# Interface Mutations in a Minibinder Designed Against a DUF7508 Protein

The starting design was a helical minibinder of 94 residues, modelled against the strands and loops of a DUF7508 domain-containing protein from Nitrososphaerota. All structures were computed, so every effect on binding described here is a prediction and not a measurement.

Target sequence: MSEEQQQQWSEWLDFDRAHVDSVPEAAGVYLMHASMKVMRIGGSDNVRKSLYELLADPCASKAKRFHYMLTQSHASVAEQLLQDYKEKHQGKLPACMEK

Starting binder sequence: NFTEEELKEIEKALNLIVEYEKAIEKGDKKLMYKIYLELEDIEEDHVIEAYGELYKELGISKEKLREIFNNMGIKYMGETYAKFIWNKIEKELQ

This is the structural model for those sequences.
Amino acid sequence: MSEEQQQQWSEWLDFDRAHVDSVPEAAGVYLMHASMKVMRIGGSDNVRKSLYELLADPCASKAKRFHYMLTQSHASVAEQLLQDYKEKHQGKLPACMEK
Amino acid sequence: NFTEEELKEIEKALNLIVEYEKAIEKGDKKLMYKIYLELEDIEEDHVIEAYGELYKELGISKEKLREIFNNMGIKYMGETYAKFIWNKIEKELQ
């Protein structure tokens, strides 16, 4: 198992400013849901900053919940999470990542 | 209290869950995904209520409902979110 599998996803948090305030300013990945629908999967050098910006995004702001995992390997972890999503969804991207 | 429009969505979710179980029994993977996509667009509170009605009104066991939901979760949602939503459903089955 890779080093990333030893790190833990946060609890699922309601997607609002108060809960984003609790997110560390650190590198990691995040996953966002509206109901059962995955809205966005991403990685960032600063997850808190990215989530703040997404509160204003016309699509991602519709998410009801998110969780995050801190990792320095955020680019590769995010890519793997996205590939896993595509495999389960006939090659489709999450709702806020399709044009 | 749900509005009349919300009650229609709850009924739609209930019917889709029943049809999903039938699709599992047939092994019809294309139909399973089509039904899941319809459920995915329904508000989670309405889906949760539909599970409650299946238990309370139609007498479908908690074990059967868990099996149906876990099938969708494993295939389409991911285990952590499926577990999170199942915990909310399970409270409705009390």

On the binder's second helix, Tyr33 lay against target His89 and Gln90, Tyr36 hydrogen-bonded to the backbone of target Met36, and Asp41 formed a salt bridge with target Lys37. Glu44, on the third helix, paired with target Lys64 and Arg65, while Met77, on the fourth, rested on target Met36. The fifth helix set Tyr81 and Phe84 against target Trp12. This design was the first lead, and each candidate was made by mutating whichever binder was the current lead.

## 1. Methionine 77 to leucine and glycine 78 to isoleucine

Met77 had packed against target Met36, and Gly78, in the following loop, had grazed target Lys88. The candidate ranked far lower than the starting design. No reliable pose emerged, perhaps because leucine lacked methionine's reach or because a branched side chain strained the loop.

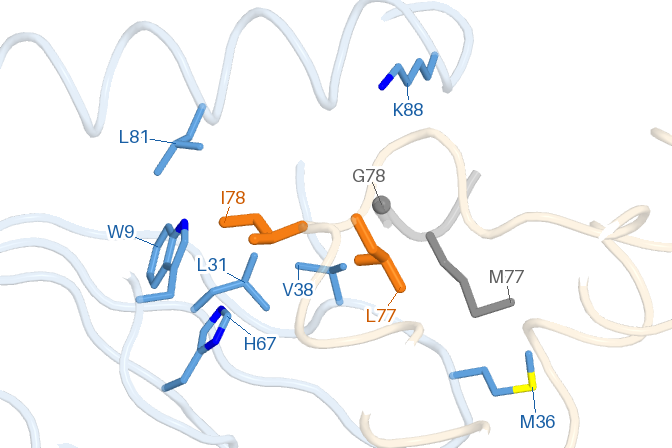
Leu77 and Ile78 near target Met36, Val38 and Lys88, with old side chains in gray, new ones in orange and target residues in blue. Each close-up shows one of several predicted models, with close polar atoms joined by dashes; only those that persist from model to model count as bonds in the text.

## 2. Tyrosine 33 to glutamine and phenylalanine 84 to aspartate

Tyr33 had touched target His89 and Gln90, hydrogen-bonding to the histidine, while Phe84 had covered target Trp12 and Arg65. Replacing both brought a large predicted loss, and the binder could not be placed with confidence. The smaller polar groups probably could not replace the packing surface of two rings.

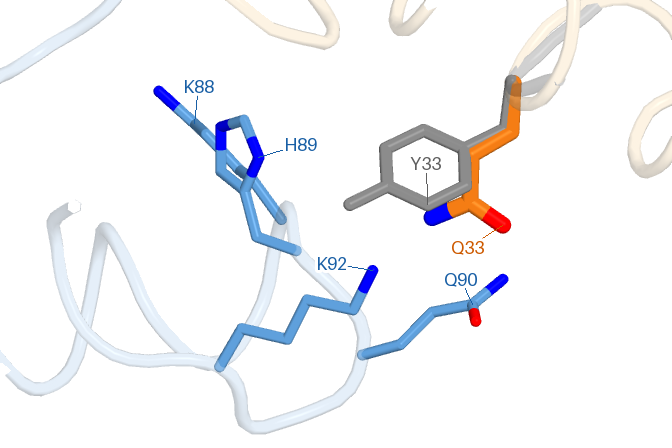
Tyrosine 33 to glutamine, shown with target His89 and Gln90.

## 3. Tyrosine 36 to asparagine and glutamate 44 to lysine

Tyr36 had bonded to the backbone of target Met36, and Glu44 had engaged target Ser35, Lys64 and Arg65. The pair was computed to be strongly unfavorable and left the pose uncertain. Lysine facing two positive target residues was a plausible cause, although the lost ring may also have mattered.

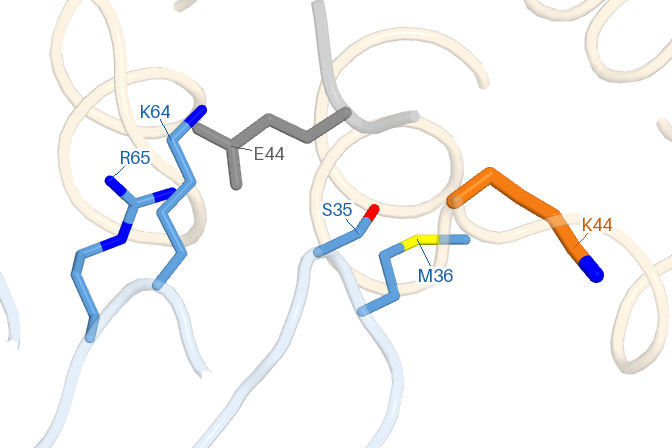
Glutamate 44 to lysine, shown with target Ser35, Lys64 and Arg65.

## 4. Leucine 39 to aspartate and glutamate 43 to phenylalanine

Leu39 and Glu43 had only brushed target Met36 and Ser35, respectively. The candidate was a much poorer predicted binder, with no dependable pose. Such light contacts did not explain the result, though aspartate, a poor helix former, may have unsettled the second helix.

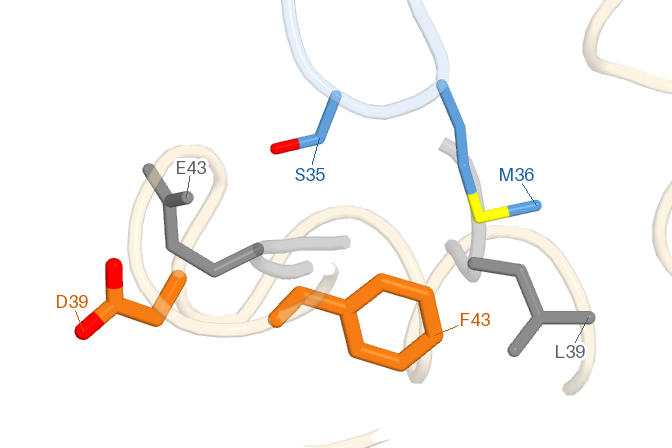
The mutations to Asp39 and Phe43 beside target Ser35 and Met36.

## 5. Tyrosine 36 to phenylalanine and valine 47 to isoleucine

Tyr36 had hydrogen-bonded to the backbone of target Met36, whereas Val47, on the third helix, had made no lasting contact. This candidate ranked higher and became the current lead. Phe36 and Ile47 both packed against target Met36, suggesting that a nonpolar enclosure for that methionine was worth more than the hydrogen bond. The share due to each mutation was not separated.

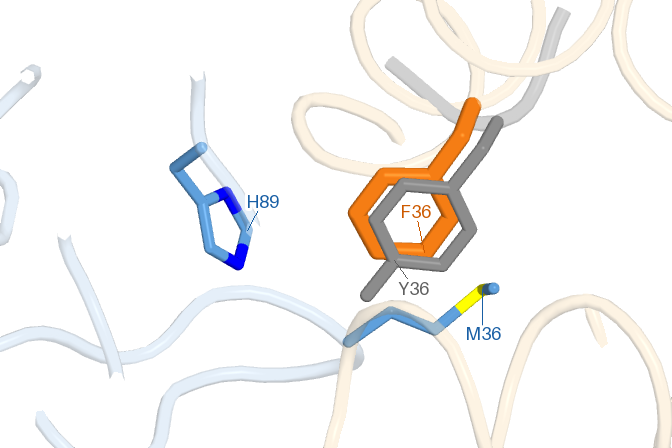
Tyrosine 36 to phenylalanine, with target Met36 and His89.

## 6. Tyrosine 33 to arginine and glutamate 43 to aspartate

In the current lead, Tyr33 hydrogen-bonded to both the backbone and side chain of target His89, and the loop residue Glu43 skimmed target Ser35. A large predicted loss followed. Arg33 kept tyrosine's packing against target His89 and Gln90 but made neither bond, while Asp43 remained peripheral. The contacts pointed toward position 33 without excluding an effect of the shorter acid.

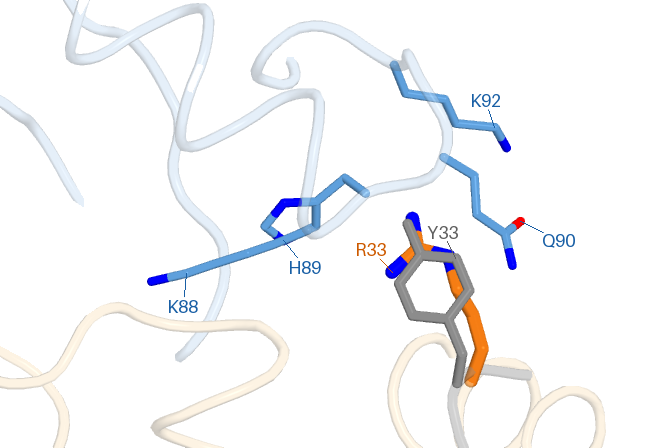
Tyrosine 33 to arginine beside target His89 and Gln90.

## 7. Glutamate 43 to aspartate and isoleucine 74 to lysine

Glu43 had made glancing contact with target Ser35, as had Ile74, on the fourth helix, with target Lys88. The candidate ranked far lower and had no convincing pose. Lys74 may have repelled the target lysine or disturbed the binder's own packing, but the contacts gave no firm explanation.

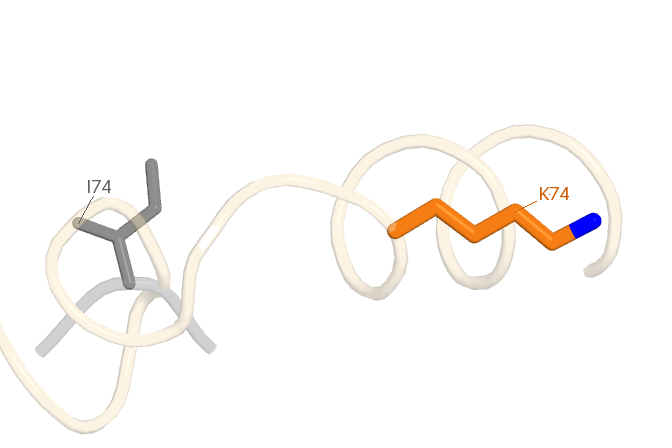
Isoleucine 74 to lysine, with no target residue near enough to be drawn.

## 8. Tyrosine 33 to phenylalanine and leucine 58 to lysine

Tyr33 had supplied packing and hydrogen bonds at target His89, while Leu58, on the third helix, had no persistent target partner. Predicted binding was essentially unchanged, and the current lead was retained. Phe33 made no hydrogen bonds but lay against target His89, Gln90 and Lys92, which suggested that the aromatic ring mattered more than its hydroxyl.

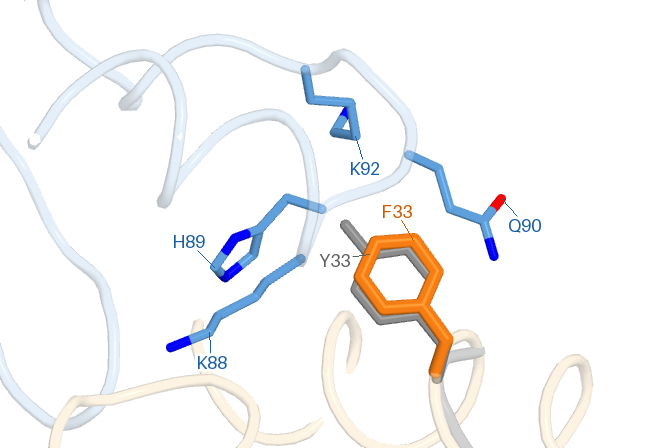
Tyrosine 33 to phenylalanine, with target His89, Gln90 and Lys92.

## 9. Glutamate 40 to tyrosine and tyrosine 81 to threonine

Glu40, on the second helix, had leaned on target Lys37, and Tyr81 had spanned target Trp12, His33, Ser35 and Arg65, hydrogen-bonding to the last two. The mutations were computed to be highly unfavorable, and no pose was trustworthy. Threonine was probably too short to fill the site, and a bulky Tyr40 may have suited the target lysine less than an acid did.

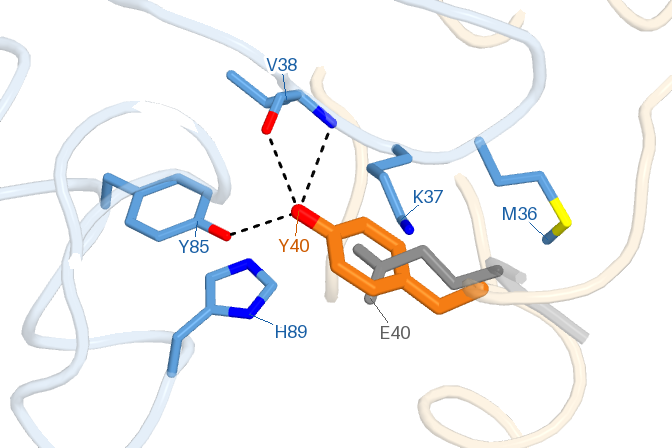
Glutamate 40 to tyrosine near target Met36, Lys37 and Tyr85.

## 10. Lysine 75 to histidine and threonine 80 to serine

Lys75, on the fourth helix, had just reached target Lys88, and Thr80, on the fifth, had lightly touched target Trp12 and His67. The result was a predicted gain, and both mutations were carried forward. His75 packed against target Lys88, and Ser80 hydrogen-bonded to target Trp12. Either contact could have helped, as could relief of repulsion between the two lysines.

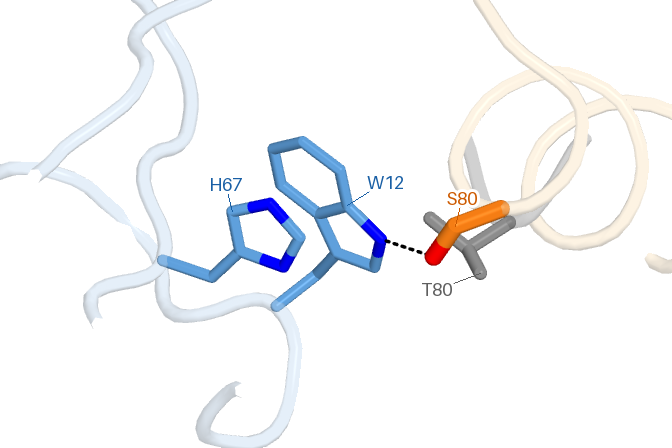
Threonine 80 to serine beside target Trp12 and His67.

## 11. Threonine 3 to serine and tyrosine 33 to arginine

Thr3, near the amino terminus, had no stable target contact, while Tyr33 had rested on target His89 and Gln90 and bonded to the histidine's backbone. The candidate was a poorer predicted binder. Arg33 kept the packing and hydrogen-bonded to target Gln90 and the backbones of target Lys88 and His89. Extra bonds from a flexible, charged side chain apparently did not make up for the ring.

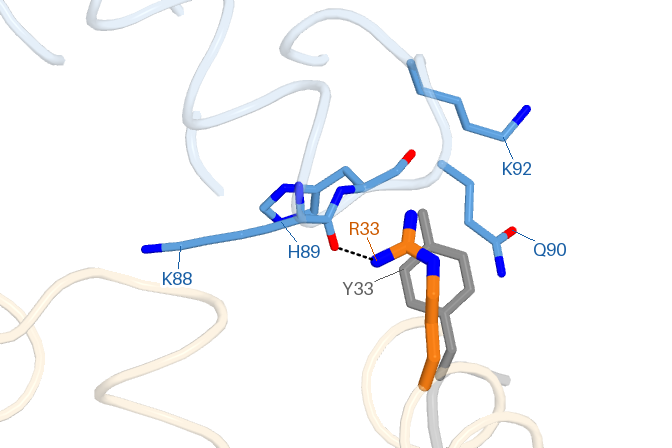
Tyrosine 33 to arginine, with target Lys88, His89 and Gln90.

## 12. Aspartate 41 to glutamate and leucine 58 to lysine

Asp41 had formed the salt bridge to target Lys37, and Leu58 had no regular contact with the target. The predicted loss was large, and the complex lacked a well-defined pose. Because Lys58 had been tolerated in candidate 8, albeit on an earlier lead, suspicion fell on Glu41, whose extra methylene may have misplaced the charge.

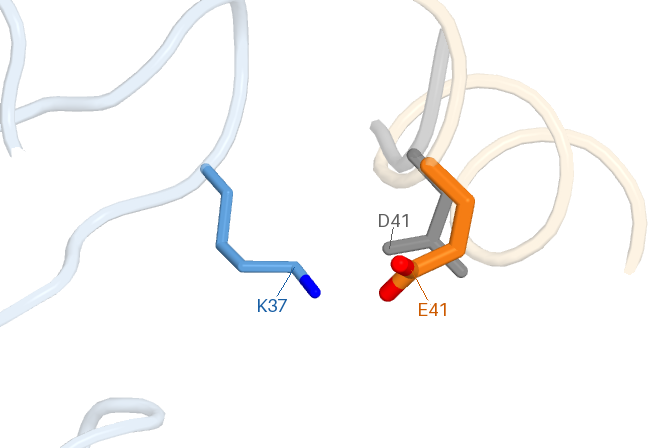
Aspartate 41 to glutamate, shown with target Lys37.

## 13. Tyrosine 33 to glutamine and glutamate 43 to aspartate

Tyr33 had covered target His89 and Gln90, and in this lead Glu43 formed a salt bridge with target Lys64. The candidate ranked lower. Gln33 engaged only target Gln90, Asp43 lacked the salt bridge, and binder Tyr76 stopped packing against target His89. Both mutations therefore plausibly contributed.

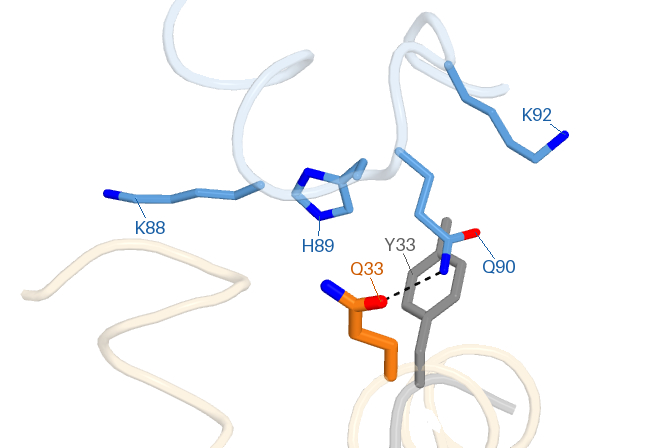
Tyrosine 33 to glutamine near target His89, Gln90 and Lys92.

## 14. Histidine 75 to serine and methionine 77 to lysine

His75 had lain against target Lys88, and Met77 against target Met36. Changing them produced a far poorer predicted binder that could not be positioned reliably. A charge beside the nonpolar target methionine was probably costly, and serine may have been too small to preserve the histidine's contact.

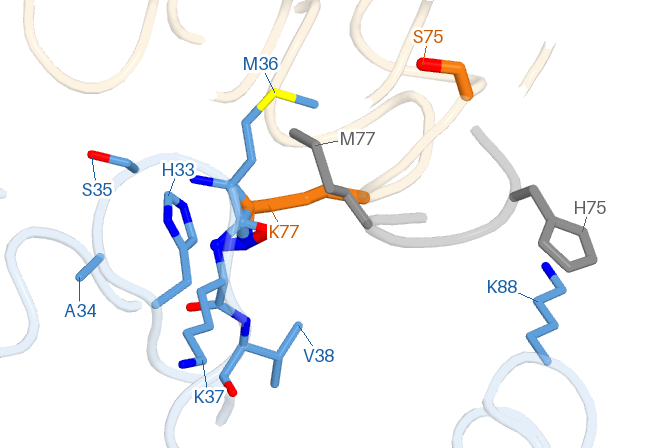
The mutations to Ser75 and Lys77, with target Met36, Val38 and Lys88.

## 15. Tyrosine 81 to methionine and asparagine 87 to glutamate

Tyr81 had packed against target Trp12, His33 and Arg65, with hydrogen bonds to that arginine and the target Ser35 backbone. Asn87, on the same helix, had no consistent target partner. The pair was computed to be favorable and gave the new current lead.

Met81 touched target Trp12, His33, Met36, Lys37 and Val38, while Glu87 stayed unengaged. Binder Phe69 gained packing with target Met36 and binder Ile85 with target His33, and binder Tyr33 regained a bond to target His89. In exchange, binder Met72 and His75 lost their packing, and the backbone of binder Glu44 lost its bond to target Ser35. The flexible methionine probably let the surfaces settle into a better fit, although Glu87 might also have helped by adding negative charge.

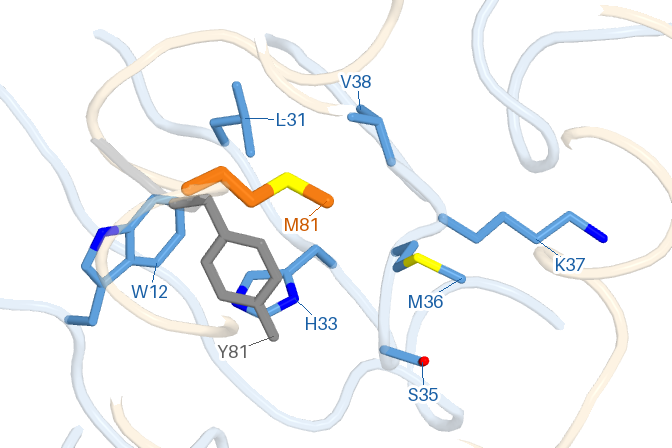
Tyrosine 81 to methionine among target Trp12, His33, Met36 and Val38.

## 16. Phenylalanine 36 to threonine and histidine 75 to tryptophan

Phe36 had pressed against target Met36, while His75 by now only grazed target Lys88. The candidate ranked far below the current lead. Thr36 held no lasting contact, and Trp75 merely skirted target Lys88 and His89. Binder Tyr76 gained packing with target His89, but binder Tyr33 lost a bond to it and binder Ile85 lost its packing. Opening the enclosure around target Met36 was a likely cause.

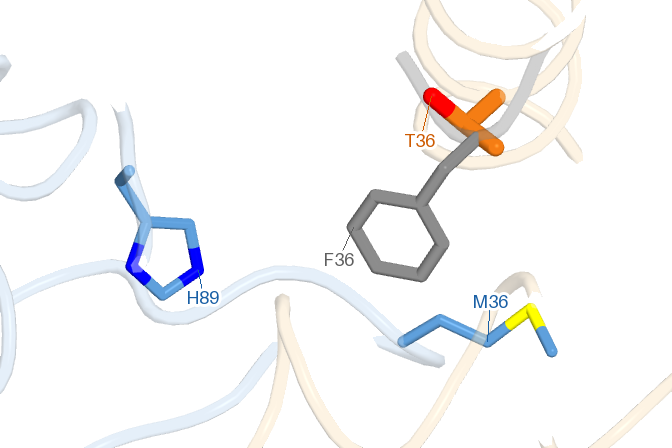
Phenylalanine 36 to threonine, with target Met36 and His89.

## 17. Isoleucine 42 to asparagine and glutamate 44 to arginine

The loop residue Ile42 had brushed target Ser35, while Glu44 had bonded to that serine's backbone and paired with target Arg65. A large predicted loss resulted, with no credible pose. As in candidate 3, a positive residue at position 44 probably turned attraction into repulsion, though neither candidate tested the reversal alone.

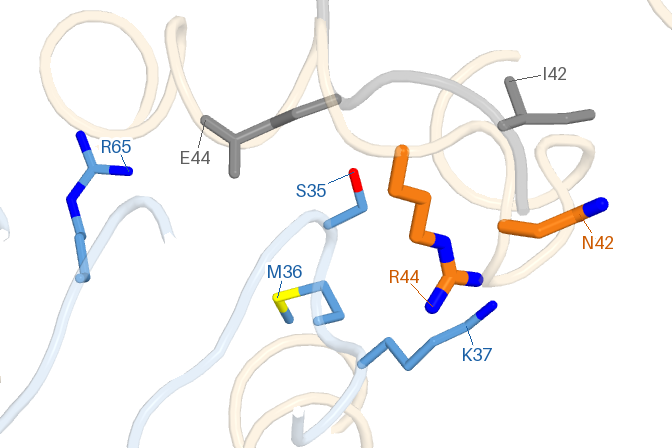
The mutations to Asn42 and Arg44 near target Ser35 and Arg65.

## 18. Tyrosine 33 to arginine and phenylalanine 84 to tyrosine

Tyr33 had packed against target His89 and Gln90 and bonded to the histidine, and Phe84 had rested on target Trp12 and Arg65. This combination was computed to be strongly unfavorable. Both replacements kept their packing partners, but Arg33 made no hydrogen bonds. The loss agreed with the other arginine candidates at this position, and any added cost of Tyr84 was not evident from its contacts.

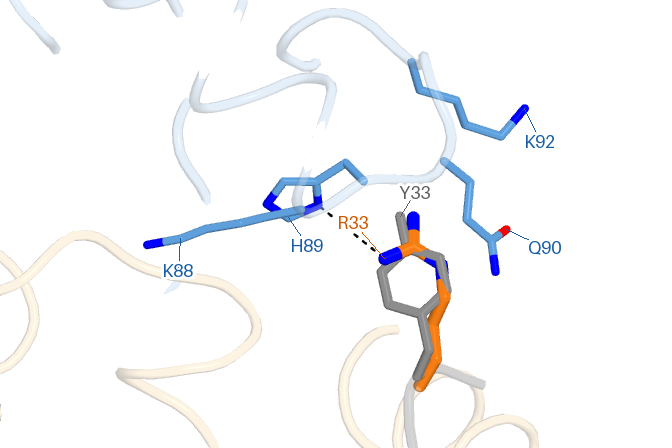
Tyrosine 33 to arginine alongside target His89, Gln90 and Lys92.

## 19. Phenylalanine 84 to threonine and isoleucine 85 to phenylalanine

Phe84 had covered target Trp12 and Arg65, and its neighbor Ile85 had touched target His33 and Met36. The candidate was a poorer predicted binder. Thr84 scarcely reached target Trp12, while Phe85 met target Ser35 and Met36, and binder Met72 regained contact with that methionine. These new contacts apparently did not offset the packing that was lost.

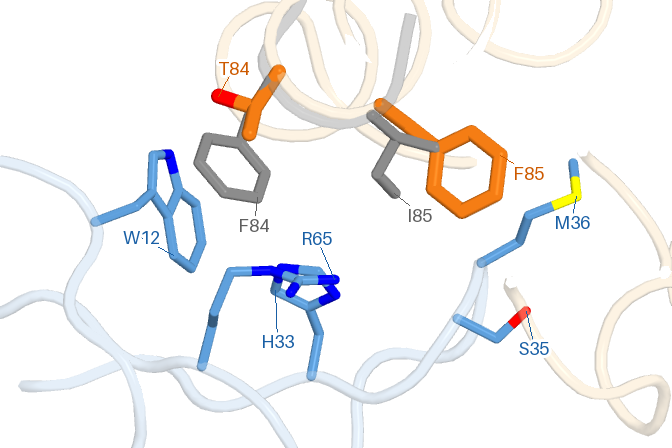
The mutations to Thr84 and Phe85, with target Trp12, His33, Met36 and Arg65.

## The final design and what the predictions favored

Candidate 15 was the best design overall and ranked far higher than the start. It carried Phe36 and Ile47 from candidate 5, His75 and Ser80 from candidate 10, and its own Met81 and Glu87, and its interface was predicted with confidence.

Final binder sequence: NFTEEELKEIEKALNLIVEYEKAIEKGDKKLMYKIFLELEDIEEDHIIEAYGELYKELGISKEKLREIFNNMGIHYMGESMAKFIWEKIEKELQ

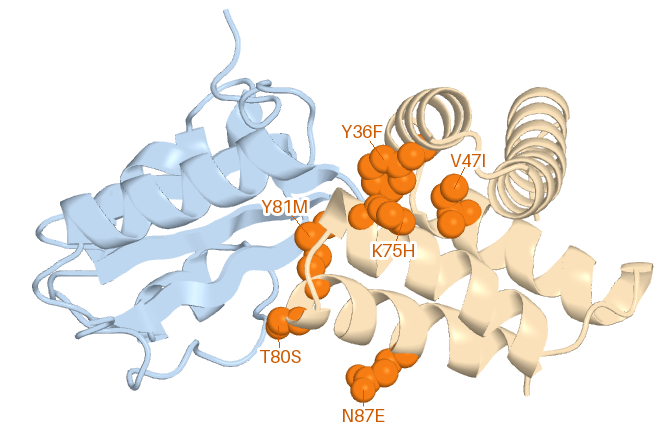
The final complex, with the target in pale blue, the binder in pale orange and side chains that differ from the start as orange spheres.

Because mutations came in pairs, preferences at single positions remained inferences. The predictions chiefly favored a nonpolar enclosure for target Met36, built from binder Phe36, Ile47, Phe69, Met77, Met81 and Ile85. Around it, they favored tyrosine or phenylalanine at binder position 33 against target His89 and Gln90, and a small hydrogen-bonding residue at 80 with phenylalanine at 84 against target Trp12. Acids suited the positive residues nearby, with binder Asp41 facing target Lys37 and binder Glu44 facing target Arg65.

The binder changes to avoid, on this computed evidence, were positive charge at 44, 74 or 77, arginine or glutamine at 33, small polar residues at 36, 81 or 84, and a longer acid at 41. Across these candidates, well-fitted nonpolar packing generally appeared to do more for predicted binding than additional hydrogen bonds.